Fitting a nanobody to a T9SS sorting domain protein

How does a binder cover a row of greasy side chains when polar groups and backbone lie among them? Burying hydrocarbon is favorable, but polar atoms stripped of water need new partners. That is the problem posed by a largely beta-strand site on the T9SS type A sorting domain-containing protein of a Marinimicrobia bacterium. The sequence shown may be just one domain of it.

Target: MSDVDCHGQETRHDTIVVKSFPNKILKVMSNPLNPKTRLELFLDGNHQVSLDVFDLLGRWSSSIIKVPLPSGKHIVPFNSKTLPSGLYFLVLKLDGQIAVTEKITLLK

Starting nanobody (VHH, 124 residues): QVQLVESGGGLVQPGGSLRLSCAASGFTSSIQLMAWFRQAPGKEREGVSWLIVKYDSTTYVDSVKDRFTISRHNANNTVYLQMNMLKPEDTAIYYCAAYDENRSDKYSRDPYYWGQGTQVTVSS

The predicted pose of the binder on its target:
């Protein structure tokens, strides 16, 4: 199951997936980032959205957004200027449930 | 206490423009999102436009994209909805709304503050 419930249509990997969360739900436009990037969030419905940064030890570092958002594409700037260079995790929750965990690299 | 007062509604011909204003008082740092909603007769209230306060990032429902613009004036805590190329289907009561992070934690039912609404009528 490579997209919504698409059956072997990998050539259209940027379309799809209704009940699963493809890697397009959260798109980090530059990774590694230095120190800014654009985050693209693709929602299939109305959700309470929480997007947070964690360090490698799993410690909460900062909140990017915590708001209700409708279905569709949302663009959120992320500036990591206050964080040391290194590896971090972005964790996206939809309605309180983890939907995506994305490893990011900060370069300074 | 956040209080929201909408203004700028009225009667306009199709293709016309209106600018709605939402004057906010009691605006605190816990307000994370400003939005416009609308409710047409006999229909459910629907979201129209959202502004994430921290970033001034904007989002629109598809039916108003490229016709409506949400904006905020920092100095006076006023949120605007510029509505262009109005159509009869845009006829509705328009509500300004503010999402309060602290309110969602306290009541978990309706995290929004609401204005009383302003009528927009688009008629040929």
């Amino acid at each position: 199951m490579s997209d919504v419930d698409c059956h072997g249509q990998e050539t259209r990997h940027d379309t799809i997936v209704v009940k699963s969360f493809p890697n397009k739900i959260l798109k980090v436009m530059s990774n590694p980032l230095n120190p800014k990037t654009r985050l693209e969030l693709f929602l299939d419905g109305n959700h309470q959205v929480s997007l947070d940064v964690f360090d490698l030890l799993g410690r909460w570092s900062s909140s990017i957004i915590k708001v209700p958002l409708p279905s569709g594409k949302h663009i959120v700037p992320f500036n990591s200027k206050t964080l040391p260079s290194g590896l971090y995790f972005l964790v996206l929750k939809l309605d309180g449930q983890i939907a995506v965990t994305e490893k990011i690299t900060l370069l300074k | 206490q956040v209080q929201l007062v909408e203004s700028g509604g009225g009667l306009v011909q199709p293709g016309g423009s209106l600018r709605l204003s939402c004057a906010a008082s009691g605006f605190t740092s816990s307000i994370q999102l400003m939005a416009w909603f609308r409710q047409a007769p006999g229909k459910e209230r629907e979201g129209v436009s959202w502004l994430i306060v921290k970033y001034d990032s904007t989002t629109y429902v598809d039916s108003v994209k490229d016709r409506f613009t949400i904006s905020r004036h920092n100095a006076n805590n006023t949120v605007y909805l510029q509505m262009n190329m109005l159509k009869p289907e845009d006829t509705a009561i328009y509500y300004c709304a503010a999402y309060d992070e602290n309110r969602s934690d306290k009541y978990s039912r309706d995290p929004y503050y609401w204005g009383q609404g302003t009528q927009v009528t688009v008629s040929s």

All structures and binding effects here are computed estimates that have not been tested by experiment. Numbering runs sequentially along each chain and follows no antibody scheme. Every mutation is in the binder, and each design is built on and compared with the baseline, the best design so far.

Design 1. Tyr55 in CDR2 hydrogen-bonds to the backbone of target Ile64 and lies against Ile64, Ile65, Val76 and Pro77. How does Tyr55Asn affect affinity?

Prediction: Affinity decreases sharply. The model finds no reliable binding pose. Asparagine can hydrogen-bond, but is probably too short and polar to replace the ring on this hydrophobic patch.

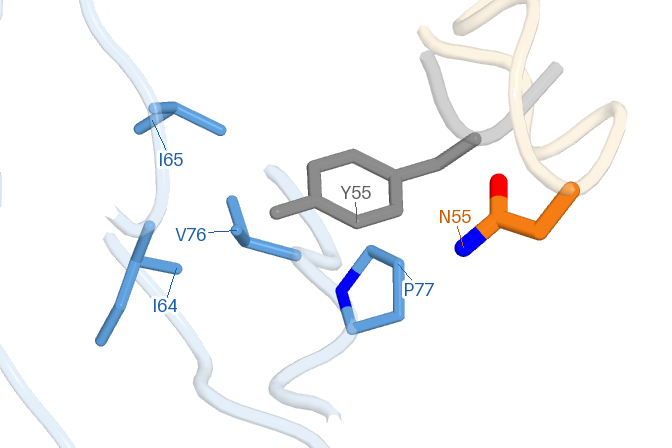
Tyr55Asn beside target Ile64, Ile65, Val76 and Pro77, with the old side chain gray, the new one orange and target residues blue, as in all close-ups. Dashes in these pictures mark polar contacts in a single prediction; the description keeps to bonds found in a majority of the models.

Design 2. Lys54, next to Tyr55 in CDR2, hydrogen-bonds to the backbone of target Ser63. A colleague thinks Lys54Tyr/Tyr55Trp binds more poorly than the baseline. Is that true?

Prediction: Yes, much more poorly. Its placement becomes uncertain. The bulkier rings may disrupt both backbone hydrogen bonds, though neither mutation can be blamed individually.

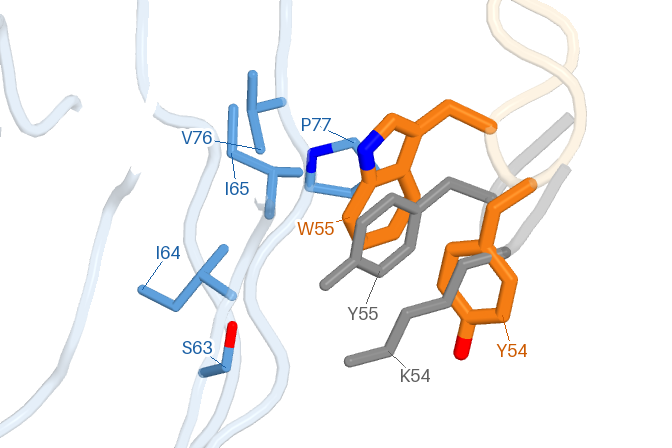
Lys54Tyr/Tyr55Trp with target Ser63, Ile64, Ile65, Val76 and Pro77.

Design 3. Ile52 in CDR2 grazes target Ile65 and Leu69. Tyr99 in CDR3 hydrogen-bonds to target Gln48 and rests on Val67 and Pro68. In what direction, if any, does Ile52Leu/Tyr99Gln move binding?

Prediction: Steeply downward. No dependable pose emerges. Glutamine offers hydrogen bonds but no ring to cover the valine and proline, and leucine's different branching may also matter.

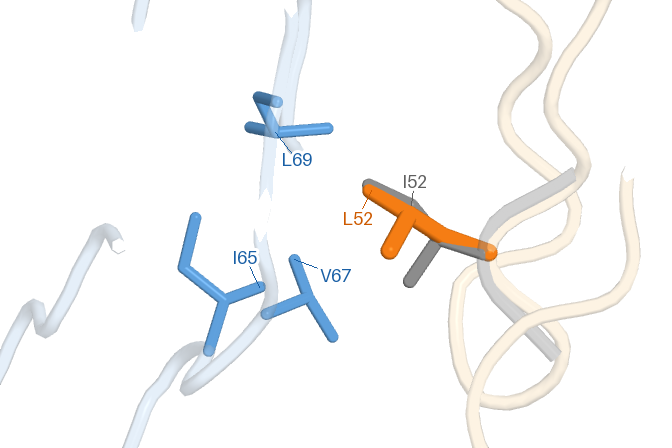
Ile52Leu, laid onto the baseline pose, near target Ile65, Val67 and Leu69.

Design 4. Thr59 in CDR2 both leans on target His74 and hydrogen-bonds to it. What does Thr59Gln do to affinity?

Prediction: Affinity drops greatly. The complex cannot be modeled with confidence. Glutamine's polar group sits farther from the backbone and may overshoot a histidine that the compact threonine meets neatly.

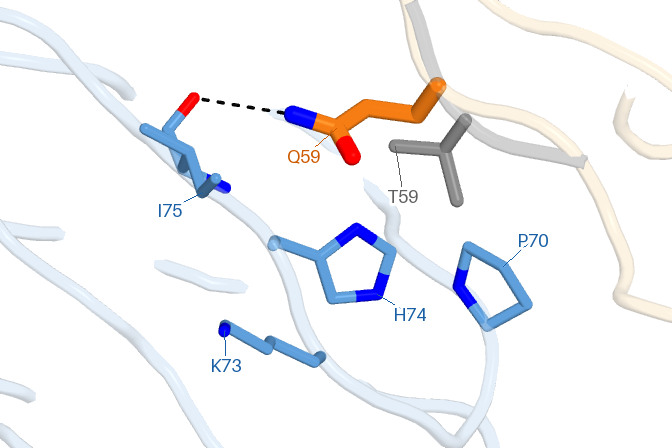
Thr59Gln with target Pro70, Lys73, His74 and Ile75.

Design 5. Ile52Met/Tyr99Ile alters the light contact with target Ile65 and Leu69, along with the ring that serves Gln48, Val67 and Pro68. Is our colleague right to expect poorer binding?

Prediction: Yes, by a wide margin. The binder has no convincing position. Both replacements are hydrophobic, so greasiness alone seems insufficient, but their effects are not separated here.

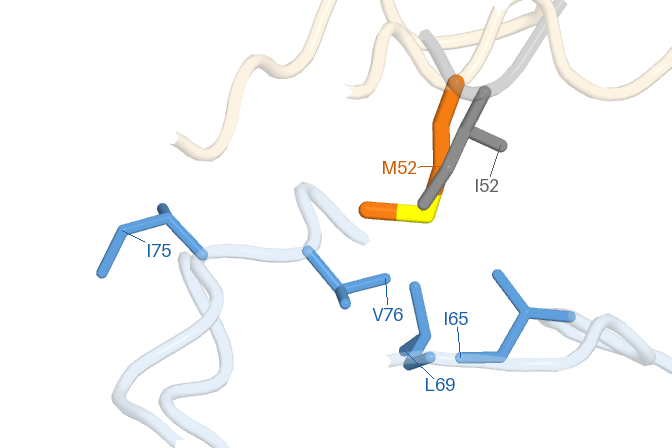
Ile52Met among target Ile65, Leu69, Ile75 and Val76.

Design 6. Gln32 in CDR1 only brushes target Val67, which Tyr99 also contacts. Which way does Gln32Leu/Tyr99Gly move binding?

Prediction: Downward. The pose is again unreliable. Glycine removes the entire side chain at 99, a plausible cause, although the contacts do not explain why this loss is milder than the previous ones.

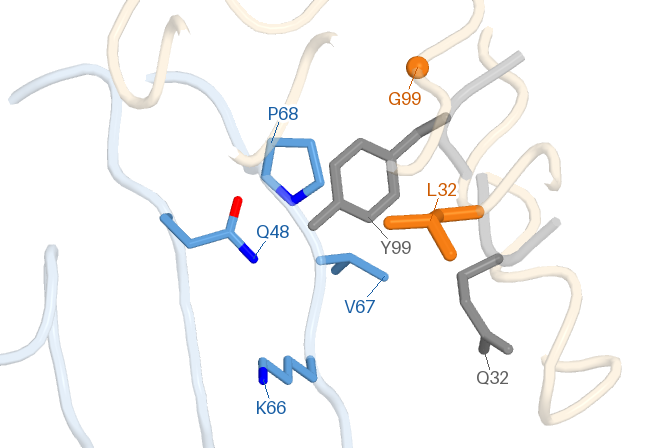
Gln32Leu/Tyr99Gly with target Gln48, Lys66, Val67 and Pro68.

Design 7. Leu33 in CDR1 sits against target Val67 and Pro68. What is the effect of Leu33Phe on affinity?

Prediction: Affinity decreases substantially. No trustworthy pose is found. Phenylalanine is suitably nonpolar, but its larger, rigid ring may not fit where Tyr99 already shares the same target residues.

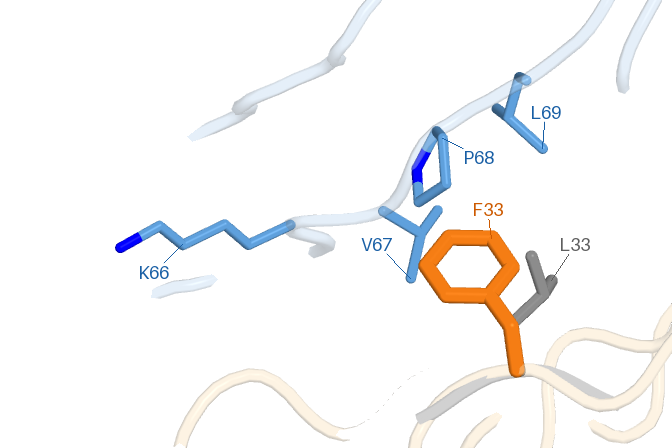
Leu33Phe, laid onto the baseline pose, beside target Lys66, Val67, Pro68 and Leu69.

Design 8. Tyr99Ile by itself replaces the residue touching target Gln48, Val67 and Pro68. Does it bind more poorly, as our colleague suspects?

Prediction: Yes, far more poorly. The model cannot settle on a pose, so this mutation is damaging even without Ile52Met. Isoleucine lacks both the flat face and the hydroxyl that apparently let tyrosine serve nonpolar and polar neighbors together.

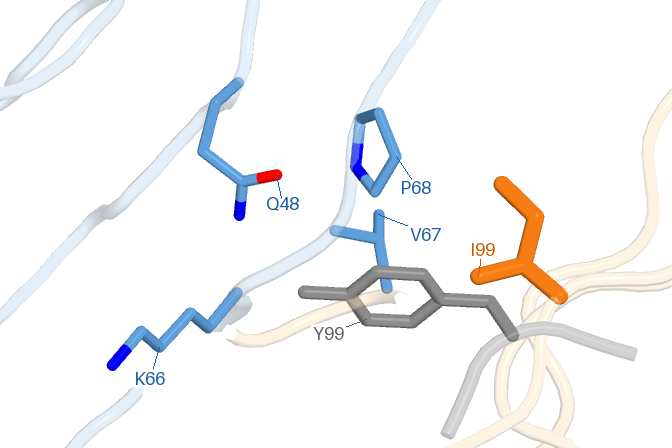
Tyr99Ile with target Gln48, Lys66, Val67 and Pro68.

Design 9. Asp100 and Asp105 in CDR3 make no lasting contact with the target. In what direction, if any, does Asp100Arg/Asp105Leu move binding?

Prediction: Upward. Neither new residue contacts the target steadily, yet binder Ser57 gains a hydrogen bond to the backbone of target Ile75, and binder Glu101 settles against target Lys66. The benefit seems indirect, perhaps because changing the loop's charge alters its shape, and cannot be assigned to either mutation. This design becomes the baseline.

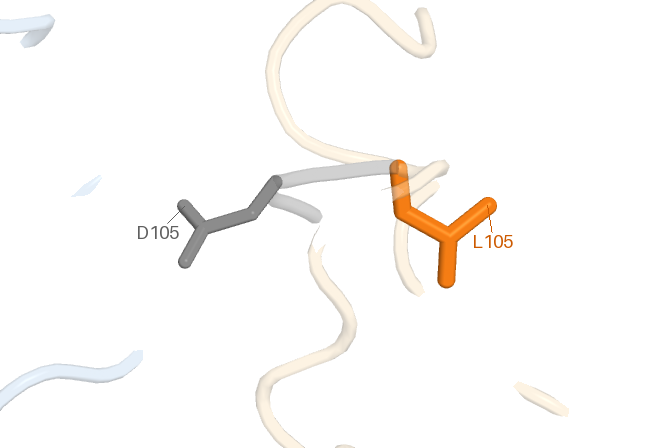
Asp105Leu, with the earlier binder laid onto the new pose and no target residue near enough to draw.

Design 10. In this baseline, Ile52 rests on target Ile65, while Glu101 in CDR3 lies along target Lys66 and forms a salt bridge with it. How does Ile52Phe/Glu101Gln affect affinity?

Prediction: Affinity falls sharply. The binding arrangement becomes uncertain. Neutral glutamine cannot form the salt bridge, and phenylalanine may crowd the strand. Either or both could be responsible.

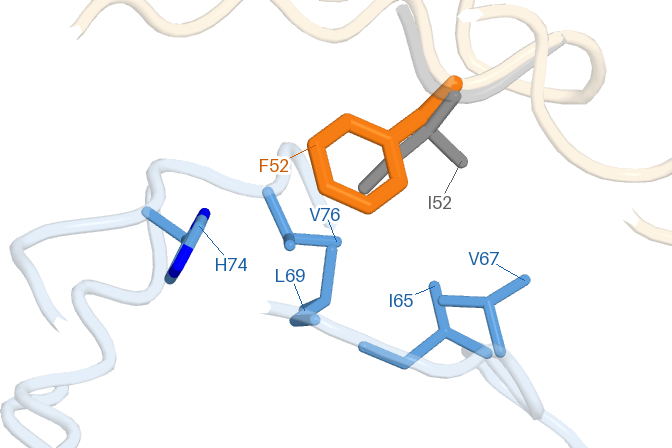
Ile52Phe, laid onto the baseline pose, with target Ile65, Val67, Leu69, His74 and Val76.

Design 11. Tyr55 covers the target patch around Ile65 and bonds to the Ile64 backbone, while Tyr112 in CDR3 lies on target Pro68. Our colleague expects Tyr55Phe/Tyr112Phe to bind more poorly. Do you agree?

Prediction: It does bind much more poorly. No credible pose remains, although only the hydroxyls are removed. Losing the bond to Ile64 is a tempting explanation, but the pair does not isolate it.

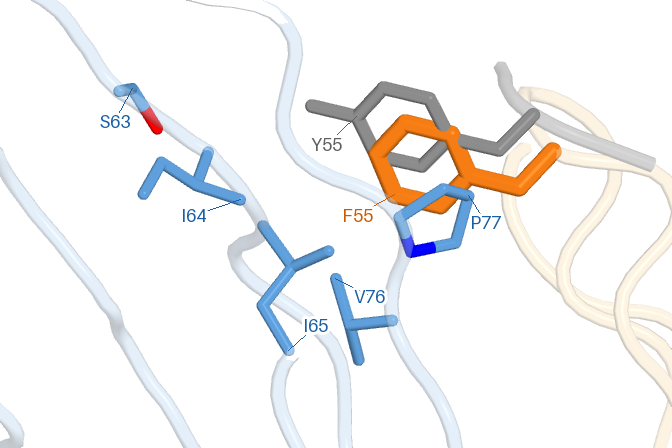
Tyr55Phe with target Ser63, Ile64, Ile65, Val76 and Pro77.

Design 12. Pro111 in CDR3 makes only glancing contact with target Pro68. Which way does Pro111Asp move binding?

Prediction: Strongly upward. Asp111 has no steady target partner, but other parts of CDR3 engage. Binder Leu105 forms a backbone-to-backbone hydrogen bond with target Gly96, and binder Tyr107 nestles against target Asn46 and His47. Proline restricts the backbone, so replacing it may let the loop reach this additional surface. The mutation joins Asp100Arg/Asp105Leu in the baseline.

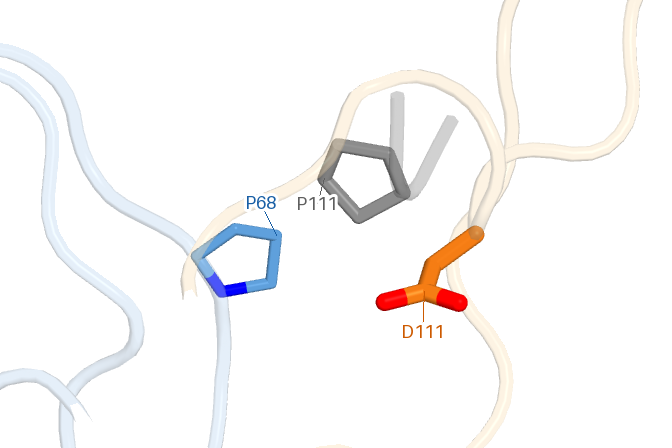
Pro111Asp near target Pro68.

Design 13. Asp56 in CDR2 has no persistent target contact, and Tyr112 still rests on target Pro68. What does Asp56Gly/Tyr112Phe do to affinity?

Prediction: Affinity decreases greatly. Phe112 keeps the proline contact and Gly56 gains none. Elsewhere, binder Ile52 loses a contact the baseline makes with target Val67, and Lys54 loses its bond to the target Ser63 backbone. Glycine may loosen CDR2, though its share of the loss is unclear.

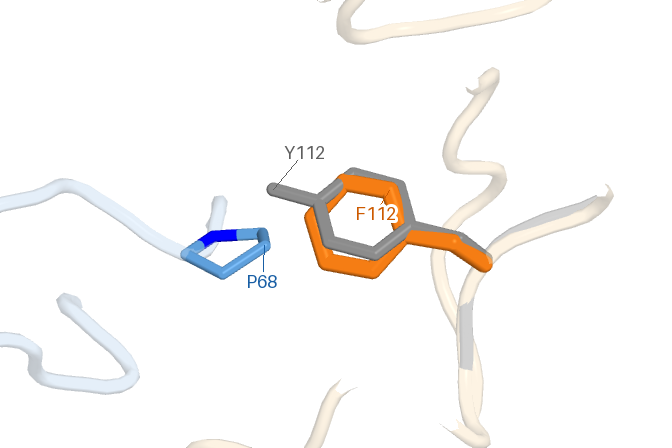
Tyr112Phe, from the Asp56Gly/Tyr112Phe design, beside target Pro68.

Design 14. Tyr112Phe alone takes the hydroxyl off the ring lying on target Pro68. Is our colleague right that it binds more poorly?

Prediction: Yes, far more poorly. The ring stays on Pro68, but binder Ile52 again parts from target Val67. The hydroxyl may help organize the binder, though the contacts do not show how. This mutation could by itself account for the losses in designs 11 and 13.

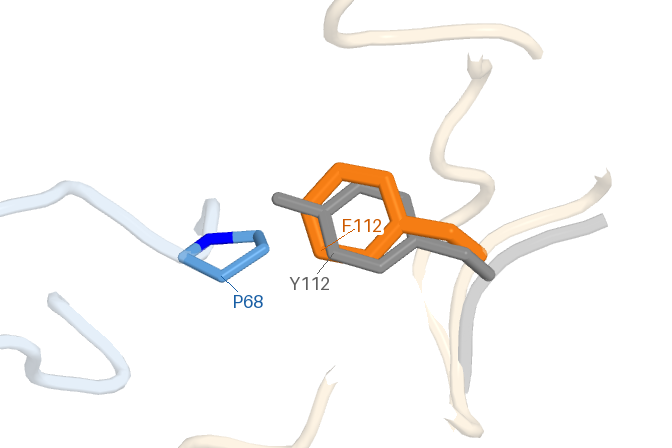
Tyr112Phe as a single mutation, with target Pro68.

Design 15. Asn102 in CDR3 just skims target Lys66. In what direction does Asn102Gly/Tyr112Phe, which also alters the ring on target Pro68, move binding?

Prediction: Downward. Gly102 has no steady contact and Phe112 remains on Pro68. Binder Leu33 and Ile52 both lose touch with target Val67, and Glu101 no longer lies closely along Lys66. The missing hydroxyl is the likely cause, but the contacts leave unexplained why the drop is smaller than with Tyr112Phe alone.

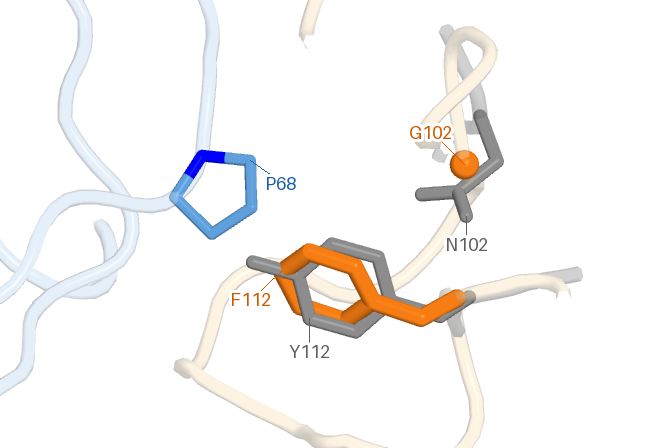
Asn102Gly/Tyr112Phe with target Pro68.

Design 16. Asn102Gly alone removes the side chain that skims target Lys66. How does it affect affinity?

Prediction: There is no discernible effect. The faint contact disappears, suggesting that it contributes little and that Tyr112Phe drives the loss in design 15. The baseline keeps Asn102.

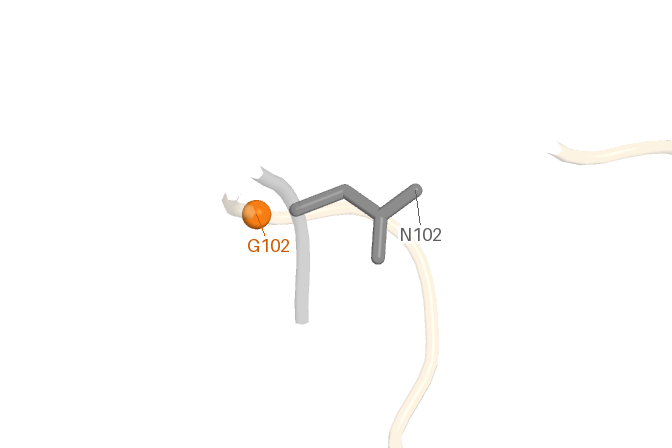
Asn102Gly, with no target residue close enough to draw.

Design 17. Tyr55Val/Tyr99Asp replaces the tyrosines that hydrogen-bond to target Ile64 and Gln48 and cover the nonpolar residues nearby. Does it bind more poorly, as our colleague thinks?

Prediction: Yes, much more poorly. Val55 still touches target Ile65, Val76 and Pro77, but not Ile64, while Asp99 only grazes Pro68. Both hydrogen bonds vanish, as do binder Glu101's close contact and salt bridge with target Lys66. A new bond from binder Tyr112 to the Pro68 backbone evidently cannot compensate for what these smaller side chains give up.

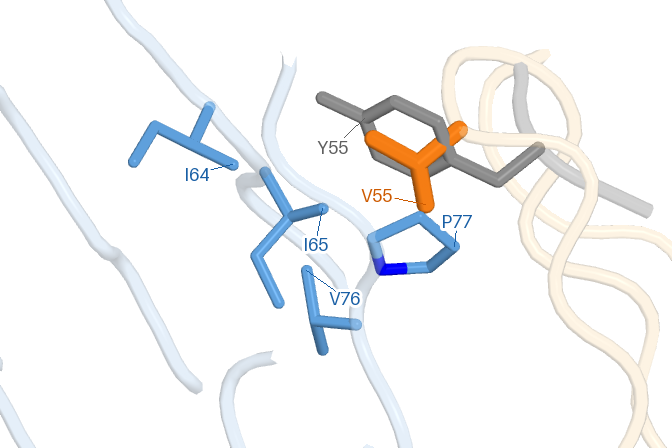
Tyr55Val with target Ile64, Ile65, Val76 and Pro77.

The best overall is design 12, carrying Asp100Arg/Asp105Leu/Pro111Asp. It has a confidently modeled interface and is predicted to bind far better than the starting nanobody.

Final sequence: QVQLVESGGGLVQPGGSLRLSCAASGFTSSIQLMAWFRQAPGKEREGVSWLIVKYDSTTYVDSVKDRFTISRHNANNTVYLQMNMLKPEDTAIYYCAAYRENRSLKYSRDDYYWGQGTQVTVSS

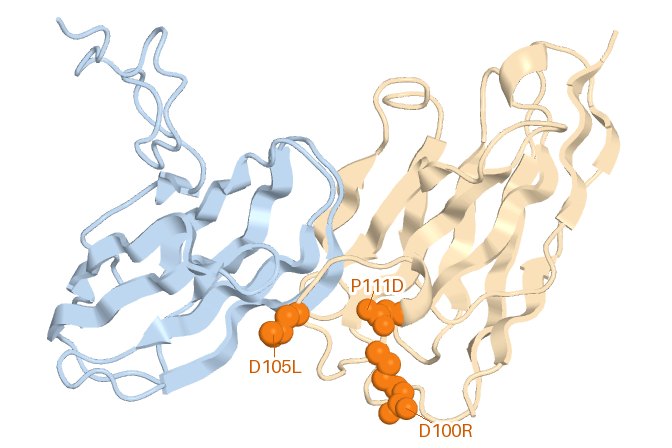
The whole final complex, with the target pale blue, the binder pale orange and side chains that differ from the start as orange spheres.

What does this target want from a binder? The predictions favor close-fitting nonpolar side chains along its Ile64 to Pro70 stretch, with polar partners placed at the margins. Binder Tyr55 covers target Ile64, Ile65, Val76 and Pro77, and Tyr99 covers Val67 and Pro68, each adding a hydrogen bond. Position 112, on Pro68, favors tyrosine over phenylalanine. Aliphatic Leu33 and Ile52 fill in around target Val67, and Trp50, never varied, covers Pro70.

Among the polar contacts, the models favor a small hydrogen-bonding residue at 59 for target His74. The best design also pairs acidic Glu101 with target Lys66, and Lys54 and Ser57 with the target backbone, though none of these is tested alone. In CDR3, Arg100 and Leu105 together, followed by Asp111, appear to help indirectly. The resulting loop brings the Leu105 backbone to target Gly96, and Tyr107 to Asn46, His47, Pro68 and Asp95.

The predictions argue against replacing the tyrosines at 55, 99 and 112, putting a bulky ring at 33, lengthening the side chain at 59, or restoring proline at 111. They favor preserving the central contacts and exploring the nearby loop positions that shape how the binder meets the target.